Student: The target is a TetR/AcrR family transcriptional regulator from Actinomycetes, possibly only one domain of it. Its sequence: MGSARPLRADARRNRERILEAAREAFAAEGVSVSLDEIARRAGVGPGTVHRHFPTKKELYEAIVAAHLDELREETERALNSDTGGADFFAFLTGLVARAHNKQDLTEAFAAAGVEPGPEAQRAAGELRQVFAALLRKAQQAGVVRDDVDADDVQAVVVAALAAQRYRNEDQRIADLVLNCLRP
The binder is a nanobody, numbered straight along its chain. Its starting sequence: QVQLVESGGGLVQAGGSLRLSCAASGFPIILYVAGWYRQAPGKEREFVAAITPFRGKTYYADSVKGRFTISRDNAKNTVYLQMNSLKPEDTAVYYCAVVNSDFPFRWDLKRYWGQGTQVTVSS

The two are predicted to dock like this:
Amino acid sequence: MGSARPLRADARRNRERILEAAREAFAAEGVSVSLDEIARRAGVGPGTVHRHFPTKKELYEAIVAAHLDELREETERALNSDTGGADFFAFLTGLVARAHNKQDLTEAFAAAGVEPGPEAQRAAGELRQVFAALLRKAQQAGVVRDDVDADDVQAVVVAALAAQRYRNEDQRIADLVLNCLRP
Amino acid sequence: QVQLVESGGGLVQAGGSLRLSCAASGFPIILYVAGWYRQAPGKEREFVAAITPFRGKTYYADSVKGRFTISRDNAKNTVYLQMNSLKPEDTAVYYCAVVNSDFPFRWDLKRYWGQGTQVTVSS
């Protein structure tokens, strides 16, 4: 409980502030926003940003990991809901509908020019595990066909997103693609 | 198998122009974020330009805006970088890359790189 906990908690708060400021700045102004500007918006010194994120690439990778953690939390809420998997397609439809709101993150990945690092890989693995559990629950409820796994569903969601972009963000076409998952 | 092959690099005098090409095989390039990156000796690889799937929204590093243009020819499955008003600081190896970028729901994050093409801008 001693001083180490307050220091760790303070560092965690600063990291969260920086990530939130970065996400907001990228959403509003795109990938050209500087680390100094992000520090200013987060209310921390430039040295604090440099200590957490020595390069802009590391900041972008941390944003990726945070995004995947947010998806994991959303998936956990769906998994733990009282619907017994009945809301599986509502969950997927919601993901697709929000996809274009994440264009700024797509730009950040392209601009970073890096392979996924350990933090992003950890977050991706955890998301996959929770989603596989949600999928099994939906399959047990008879909502989703029995012959697909989590990786198959990811491919279908990617296809739905592609179809939506092709048809100028038409939700109807995305829903048609997602229907292939029904029994 | 994903393959990206760059071409079009070379030696050019300052103020000159070059057009880089990146031919993709094994996948339709229109489905991915495609981009150009460069690495000068002793420096980290840096973003130059990117083009998004389908509608083709373009993005540029501040250092090249107004001078470089990224474009895509879907029939040839090829991405281009037109480089005008070249400066000695543009000297680098230029890499083409694509990324599976439908990120709101991906755990298989991956970027594919070409082999690179040298651009040298002399004074």
Where on the target does it sit?

Tutor: Mostly on helices. The target offers a greasy pocket lined by Leu71, Leu95, Leu127, Phe131 and Val157, a run of small alanines from Ala108 to Ala112, and charged or polar residues around them, including Glu107, Glu115, Asp151, Gln154 and Arg165. The binder's CDR3 does most of the work, with Phe105 and Trp107 in the pocket, while CDR2 reaches Glu107, Ala162, Arg165 and Asn168. Every structure and every effect we discuss is the output of a prediction model judging the interface, and no experiment has confirmed any of it.

Student: Take Phe103Asn, in CDR3, as the first variant. What does it do?

Tutor: It is predicted to bind about as well as the starting design, which remains the parent. Phe103 lies against the target's His67, Leu68 and Phe109. Asn103 sits by Gln154 and Val158 instead, and the whole pose shifts. The binder's Lys57 loses its salt bridge with the target's Glu107, but Ala50 gains contact with Ala111. Perhaps the new contacts offset the loss of a large aromatic ring.

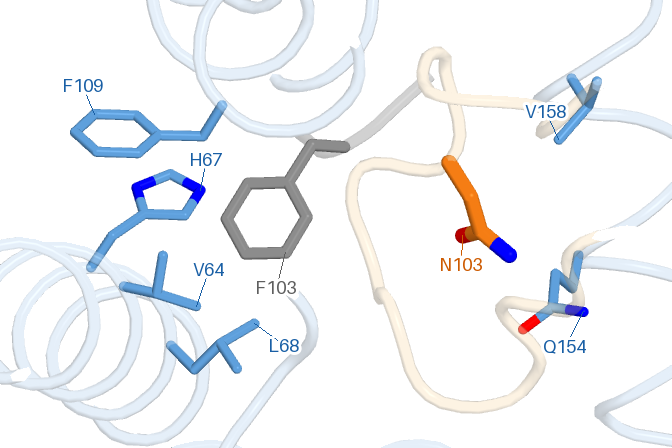
Phe103Asn in close-up, with the old side chain gray, the new one orange, and the target's Val64, His67, Leu68, Phe109, Gln154 and Val158 blue. In every panel, a dashed line is a polar contact in that particular model; a bond that most other predictions lack is treated as absent in the text.

Student: What about a triple variant of the same parent: Pro53Arg in CDR2, with Phe103Ala and Arg106Ser in CDR3?

Tutor: No real change is expected, so the parent stays. Pro53 only grazes the target's Arg165, and Arg53 only grazes Val158. Ala103 keeps a faint touch on His67, and Ser106 trades Arg106's packing against Val158 for light contact with Leu68 and Gln154. The Lys57 salt bridge to Glu107 goes too. The contacts thin out without a predicted penalty, and they don't explain why.

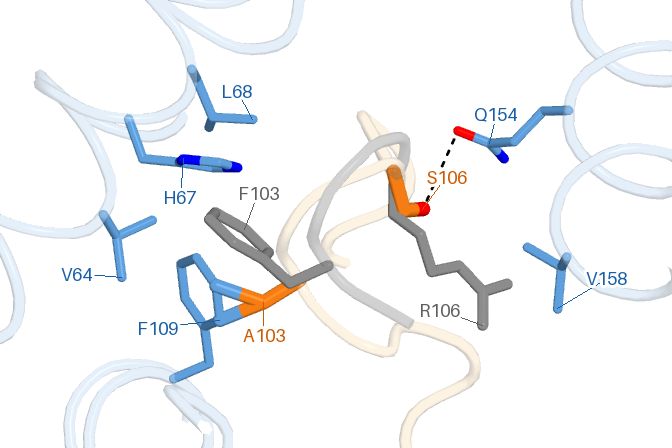
Phe103Ala and Arg106Ser, shown with the target's Val64, His67, Leu68, Phe109, Gln154 and Val158.

Student: Thr52Gly removes a side chain from CDR2. How does that variant compare?

Tutor: It comes out level with the parent and isn't carried forward. Thr52 has no steady contact with the target, and Gly52 merely brushes Glu107. Around it, Lys57 again loses its salt bridge with Glu107, while the binder's Pro53 settles against Glu107, Ala50 against Ala111 and Val99 against Ala110. These small gains may balance the lost charge pair.

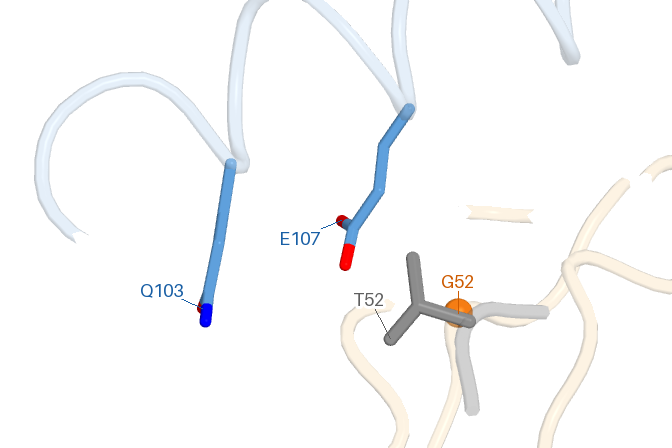
Thr52Gly, shown with the target's Gln103 and Glu107.

Student: Now a CDR3 combination: Asp102Phe, Phe103Asn and Arg106Met together.

Tutor: This one is predicted to bind more tightly, and it becomes the new parent. Asp102 hardly meets the target, whereas Phe102 covers Gln103, Val158, Leu161, Ala162 and Arg165. Asn103 hydrogen-bonds to Gln154 and sits against Val158. Arg106 rests on Val158, while Met106 reaches Val64 and Leu68. The pose shifts, and the Lys57 salt bridge to Glu107 is lost. A likely reason is that nonpolar side chains suit this greasy surface better than charged ones, but the three mutations arrive together, so none can claim the gain.

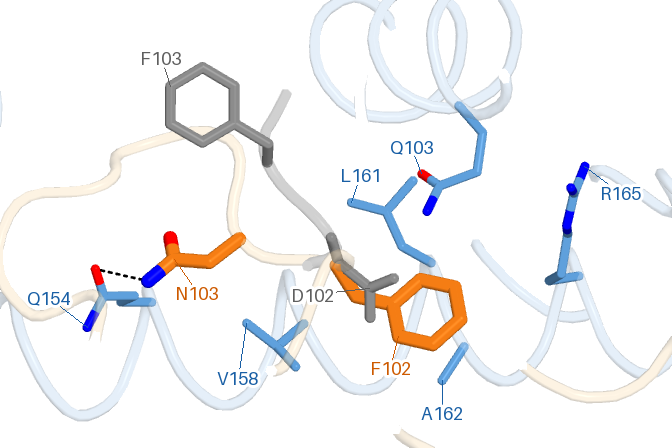
Asp102Phe and Phe103Asn, with the old binder laid onto the new pose and the target's Gln103, Gln154, Val158, Leu161, Ala162 and Arg165 drawn.

Student: With that as the parent, what does Ser101Pro do, right beside Phe102?

Tutor: It is expected to help, and it is carried forward. Ser101 hydrogen-bonds to the target's Gln103 through both its backbone and its side chain. Pro101 keeps the backbone bond, gives up the side-chain one, and rests against Glu107. The binder's Trp107 also regains contact with Ala124. Proline's nonpolar ring probably adds useful contact here while the backbone bond survives.

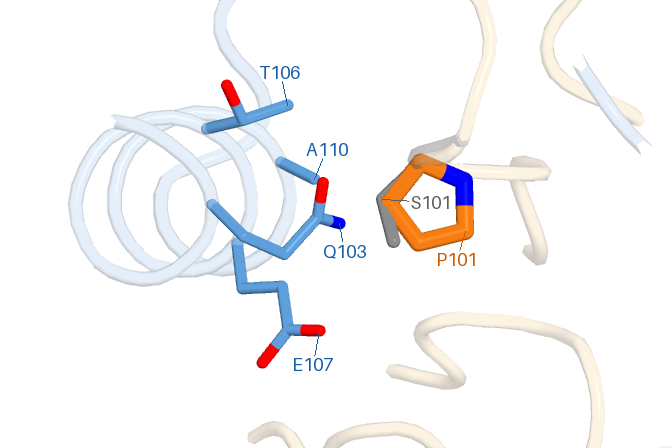
Ser101Pro, shown with the target's Gln103, Thr106, Glu107 and Ala110.

Student: Another triple: Tyr59Val in CDR2, with Phe105Tyr and Asp108Trp in CDR3.

Tutor: That variant is predicted to bind far more weakly, so the parent is kept. Tyr59 lies on the target's Gly30, Ala108 and Ala111, and Val59 reaches nothing steadily. Phe105 fills the pocket between Leu71, Leu95, Leu127, Phe131, Gln154 and Val157, but Tyr105 keeps only Leu127 and Gln154 and adds Leu68. Trp108 hardly makes contact, much like Asp108. The binder's Tyr37 also loses its side-chain hydrogen bond to the backbone of Ala110. Tyrosine's polar hydroxyl may sit badly in so greasy a pocket, though the three mutations can't be separated.

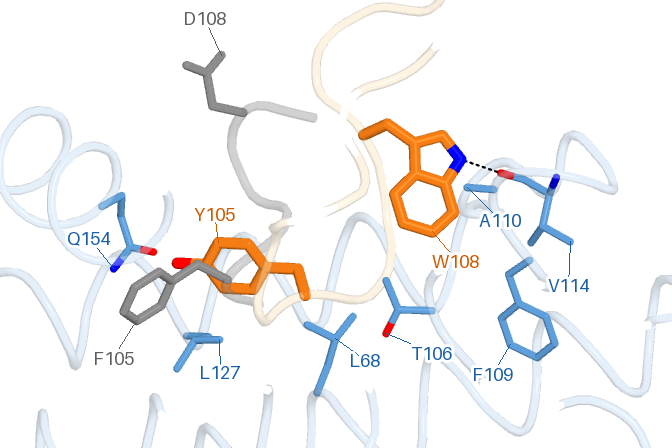
Phe105Tyr and Asp108Trp, shown with the target's Leu68, Thr106, Phe109, Ala110, Val114, Leu127 and Gln154.

Student: Phe102 arrived with two partners. What if it alone changes, as Phe102Leu?

Tutor: It is expected to hurt badly, and the parent stands. Leu102 still meets the target's Val158 and Ala162 but gives up Gln103, Leu161 and Arg165. Nearby, the binder's Phe54 leaves Tyr166, and Tyr37 loses its hydrogen bond to the backbone of Ala111. Leucine is smaller and has no aromatic ring, so it probably covers too little of this surface. Because the mutation is tested alone, it shows that position 102 itself matters in the predictions.

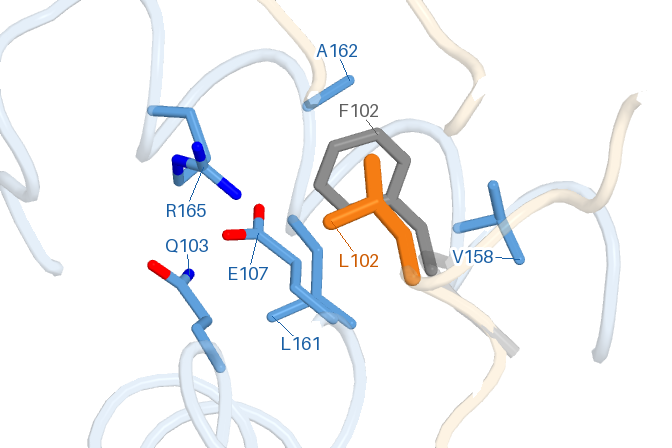
Phe102Leu, shown with the target's Gln103, Glu107, Val158, Leu161, Ala162 and Arg165.

Student: Pro53Ala, in CDR2, is a modest trim. Does the model notice?

Tutor: Yes, it is predicted to bind more weakly, and the parent is unchanged. In this pose Pro53 leans on the target's Glu107, and Ala53 scarcely reaches it. Tyr37's side-chain hydrogen bond to the backbone of Ala110 disappears as well. The smaller side chain probably leaves a gap beside Glu107.

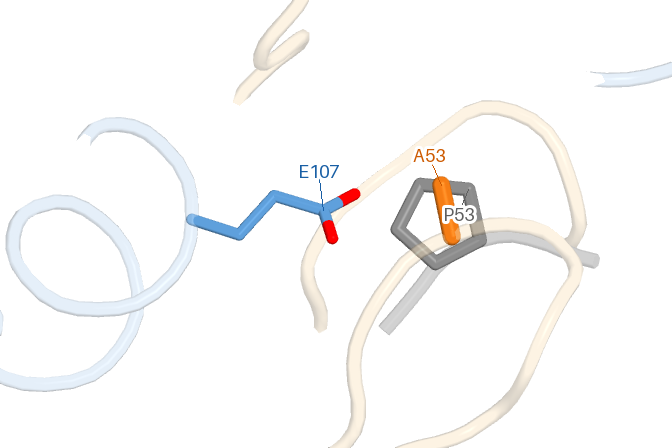
Pro53Ala, shown with the target's Glu107.

Student: Met106Ile, in CDR3, swaps one nonpolar side chain for another. What then?

Tutor: This mutation is expected to hurt, so Met106 remains in the parent. Met106 covers the target's Val64 and Leu68, while Ile106 loses both and makes only slight contact with Ala124. Its neighbours suffer too: Asn103 drops its hydrogen bond to Gln154, and Pro104 moves off Ala99. Isoleucine is shorter and branched, so it may simply fail to reach where methionine does.

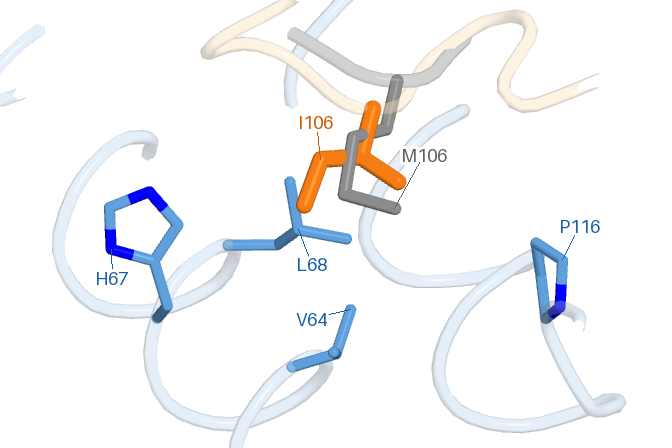
Met106Ile, shown with the target's Val64, His67, Leu68 and Pro116.

Student: In CDR2, Phe54Tyr adds just a hydroxyl. How does that variant fare?

Tutor: Far worse than the parent, by the model's estimate, so it is dropped. Phe54 packs against the target's Arg165 and Tyr166, and Tyr54 keeps only Arg165. In CDR3, Pro101 loses both its backbone hydrogen bond to Gln103 and its contact with Glu107. The added polar group may be unwelcome at this spot, but the contacts only partly account for so large a drop.

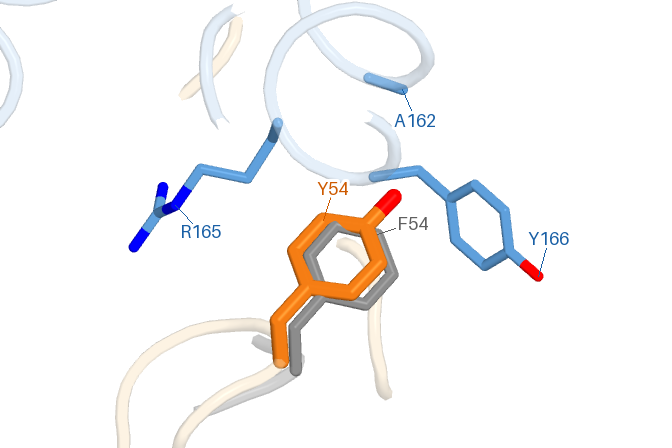
Phe54Tyr, shown with the target's Ala162, Arg165 and Tyr166.

Student: Arg111Asp, near the end of CDR3, reverses a charge. What follows?

Tutor: Weaker binding is predicted, and the parent keeps its arginine. Arg111 forms a salt bridge with the target's Glu115, and its side chain hydrogen-bonds to the backbone of Ala110 and Val114. Asp111 has none of this and only skims Glu115. The likely reason is charge: aspartate and glutamate are both negative, so attraction gives way to repulsion.

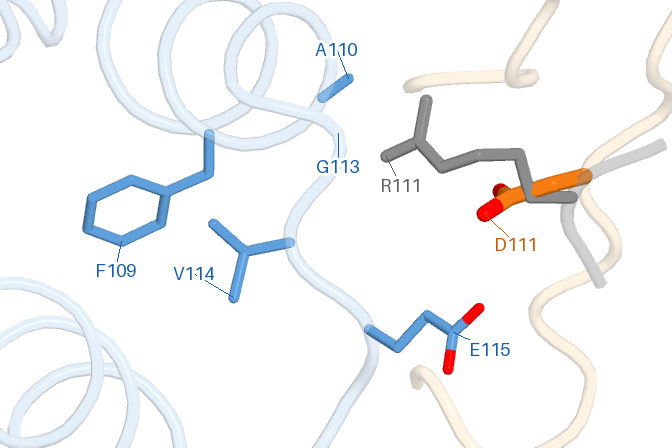
Arg111Asp, shown with the target's Phe109, Ala110, Gly113, Val114 and Glu115.

Student: Leu109Asn, also in CDR3, puts a polar side chain where a greasy one was.

Tutor: It is predicted to bind more tightly than the parent and takes its place. Yet Leu109 touches the target's Pro116, while Asn109 has no steady contact at all, and Trp107 loses its side-chain hydrogen bond to Gln154. So the contacts don't explain the gain. They suggest only that the leucine's hold on Pro116 is not needed.

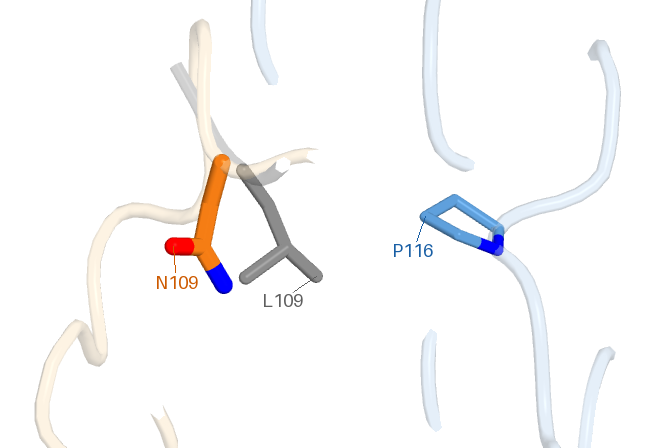
Leu109Asn, shown with the target's Pro116.

Student: From this new parent, take three CDR3 mutations at once: Phe102Leu, Pro104Val and Met106Trp.

Tutor: The combination is expected to hurt severely, and the parent holds. The pose shifts. Leu102 keeps only the target's Leu161. Pro104 gives up its backbone hydrogen bond to His67 and its contacts with Leu95, Ala99, Val157 and Leu161, and Val104 meets Val64 and Val114 instead. Trp106 gains a hydrogen bond to Gln154 and touches Leu71, Leu95 and Val157, which Phe105 covers in the parent. The bulky tryptophan may be crowding Phe105, but the shares of blame can't be divided.

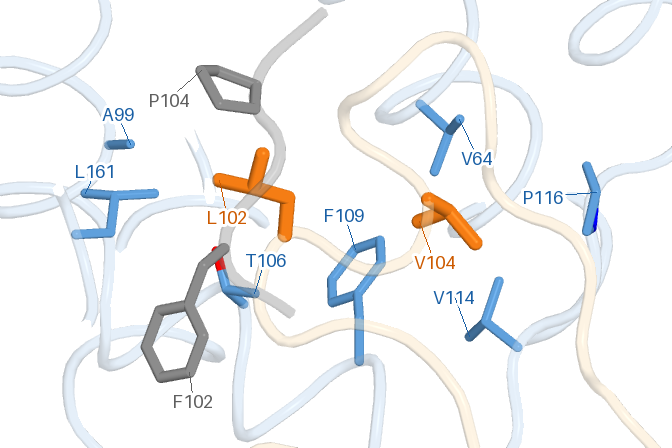
Phe102Leu and Pro104Val, with the old binder laid onto the new pose and the target's Val64, Ala99, Thr106, Phe109, Val114, Pro116 and Leu161 drawn.

Student: Back to CDR2 with Thr52Ser. Does losing a methyl group matter?

Tutor: Hardly: the variant is predicted to match the parent, which stays in place. Thr52 now rests on the target's Glu107, and Ser52 just grazes it. That contact is probably too small to count for much.

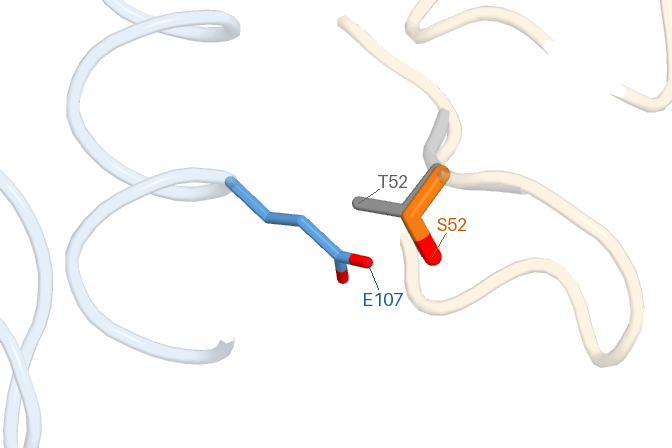
Thr52Ser, shown with the target's Glu107.

Student: And Val33His, in CDR1?

Tutor: Much weaker binding is predicted, so Val33 stays in the parent. Val33 nestles against the target's Glu107, Ala110 and Ala111, and His33 keeps only Ala110. Tyr59 picks up a hydrogen bond to Glu107, but Tyr37 loses its bond to the backbone of Ala111, and Val99 leaves Ala110. Histidine is larger and more polar, so it may fit poorly against these small alanines.

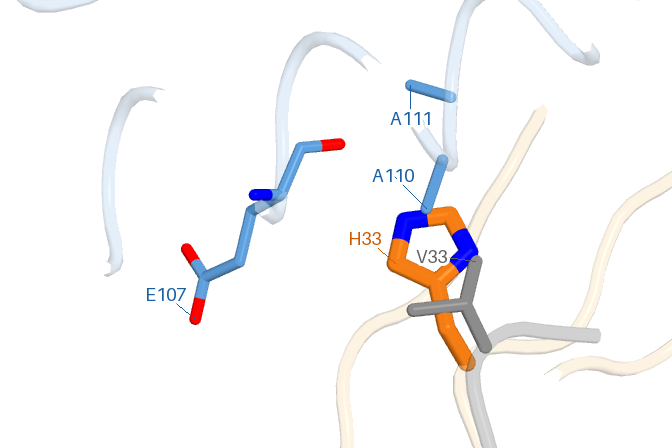
Val33His, shown with the target's Glu107, Ala110 and Ala111.

Student: What about Pro53Ser, Pro101Leu and Phe102Leu in one variant?

Tutor: It is predicted to bind far more weakly, and the parent is retained. Some contacts improve: Ser53 hydrogen-bonds to the target's Glu107 through backbone and side chain, and Leu101 keeps its backbone bond to Gln103 while reaching Thr106, Glu107 and Ala110. But Leu102 holds only Val158 and Ala162, losing Gln103, Leu161 and Arg165. The smaller side chain at 102 is a plausible culprit, since it hurts alone, though the other two mutations may contribute.

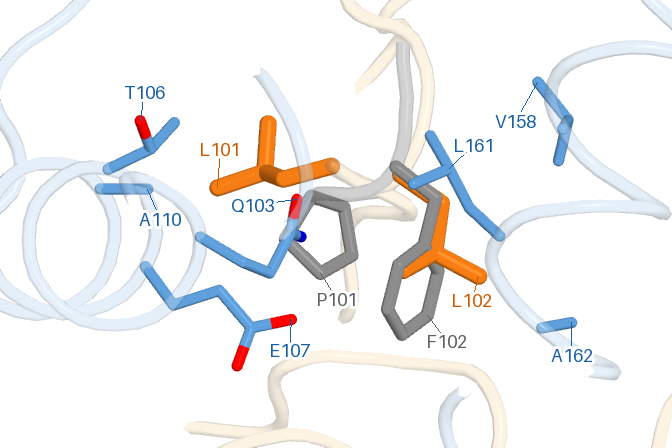
Pro101Leu and Phe102Leu, shown with the target's Gln103, Thr106, Glu107, Ala110, Val158, Leu161 and Ala162.

Student: Phe54Gly strips the side chain from that CDR2 position altogether.

Tutor: It is expected to hurt greatly, and the parent is not replaced. Phe54 covers the target's Ala162, Arg165 and Tyr166, and Gly54 touches nothing steadily. Trp107 gains a hydrogen bond to Gln154, which doesn't make up for it. Losing a whole aromatic side chain is the probable reason.

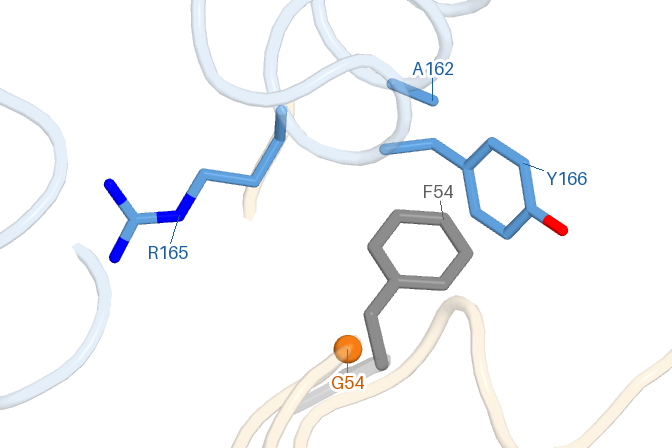
Phe54Gly, shown with the target's Ala162, Arg165 and Tyr166.

Student: So which design stands as the best overall?

Tutor: The parent that gained Leu109Asn. It carries Ser101Pro, Asp102Phe, Phe103Asn, Arg106Met and Leu109Asn, all in CDR3, and is predicted to bind far more tightly than the starting design. Its sequence: QVQLVESGGGLVQAGGSLRLSCAASGFPIILYVAGWYRQAPGKEREFVAAITPFRGKTYYADSVKGRFTISRDNAKNTVYLQMNSLKPEDTAVYYCAVVNPFNPFMWDNKRYWGQGTQVTVSS

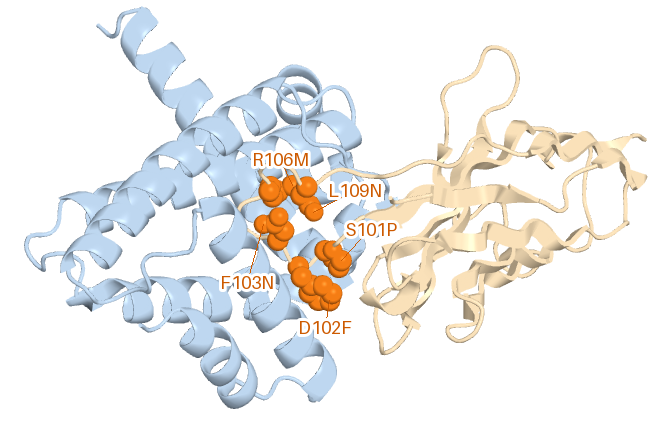
The whole final complex, with the target pale blue, the binder pale orange, and the side chains that differ from the start as orange spheres.

Student: What, then, does this target want from a binder?

Tutor: The predictions favor broad aromatic side chains at two places: Phe102, over the target's Val158, Leu161, Ala162 and Arg165, and Phe54, over Ala162, Arg165 and Tyr166. Leucine at 102 hurts alone, as do tyrosine and glycine at 54. They also favor a small nonpolar residue at 33, against the alanines, a long flexible one at 106, reaching Val64 and Leu68, and a positive charge at 111 to pair with Glu115. Proline suits 101, and at 53 it beats alanine once the pose has shifted.

Phenylalanine at 105 and proline at 104 look well placed in and beside the pocket, but they change only alongside other mutations, so that advice is tentative. The same goes for Asn103, which is neutral alone in the starting design. Position 52 tolerates change, and 109 does not need a greasy side chain. What to avoid is trimming the aromatics, adding polar groups where Phe54 sits, or placing a negative charge beside Glu115. New contacts are no guarantee either, as the variants with Trp106 and Ser53 show.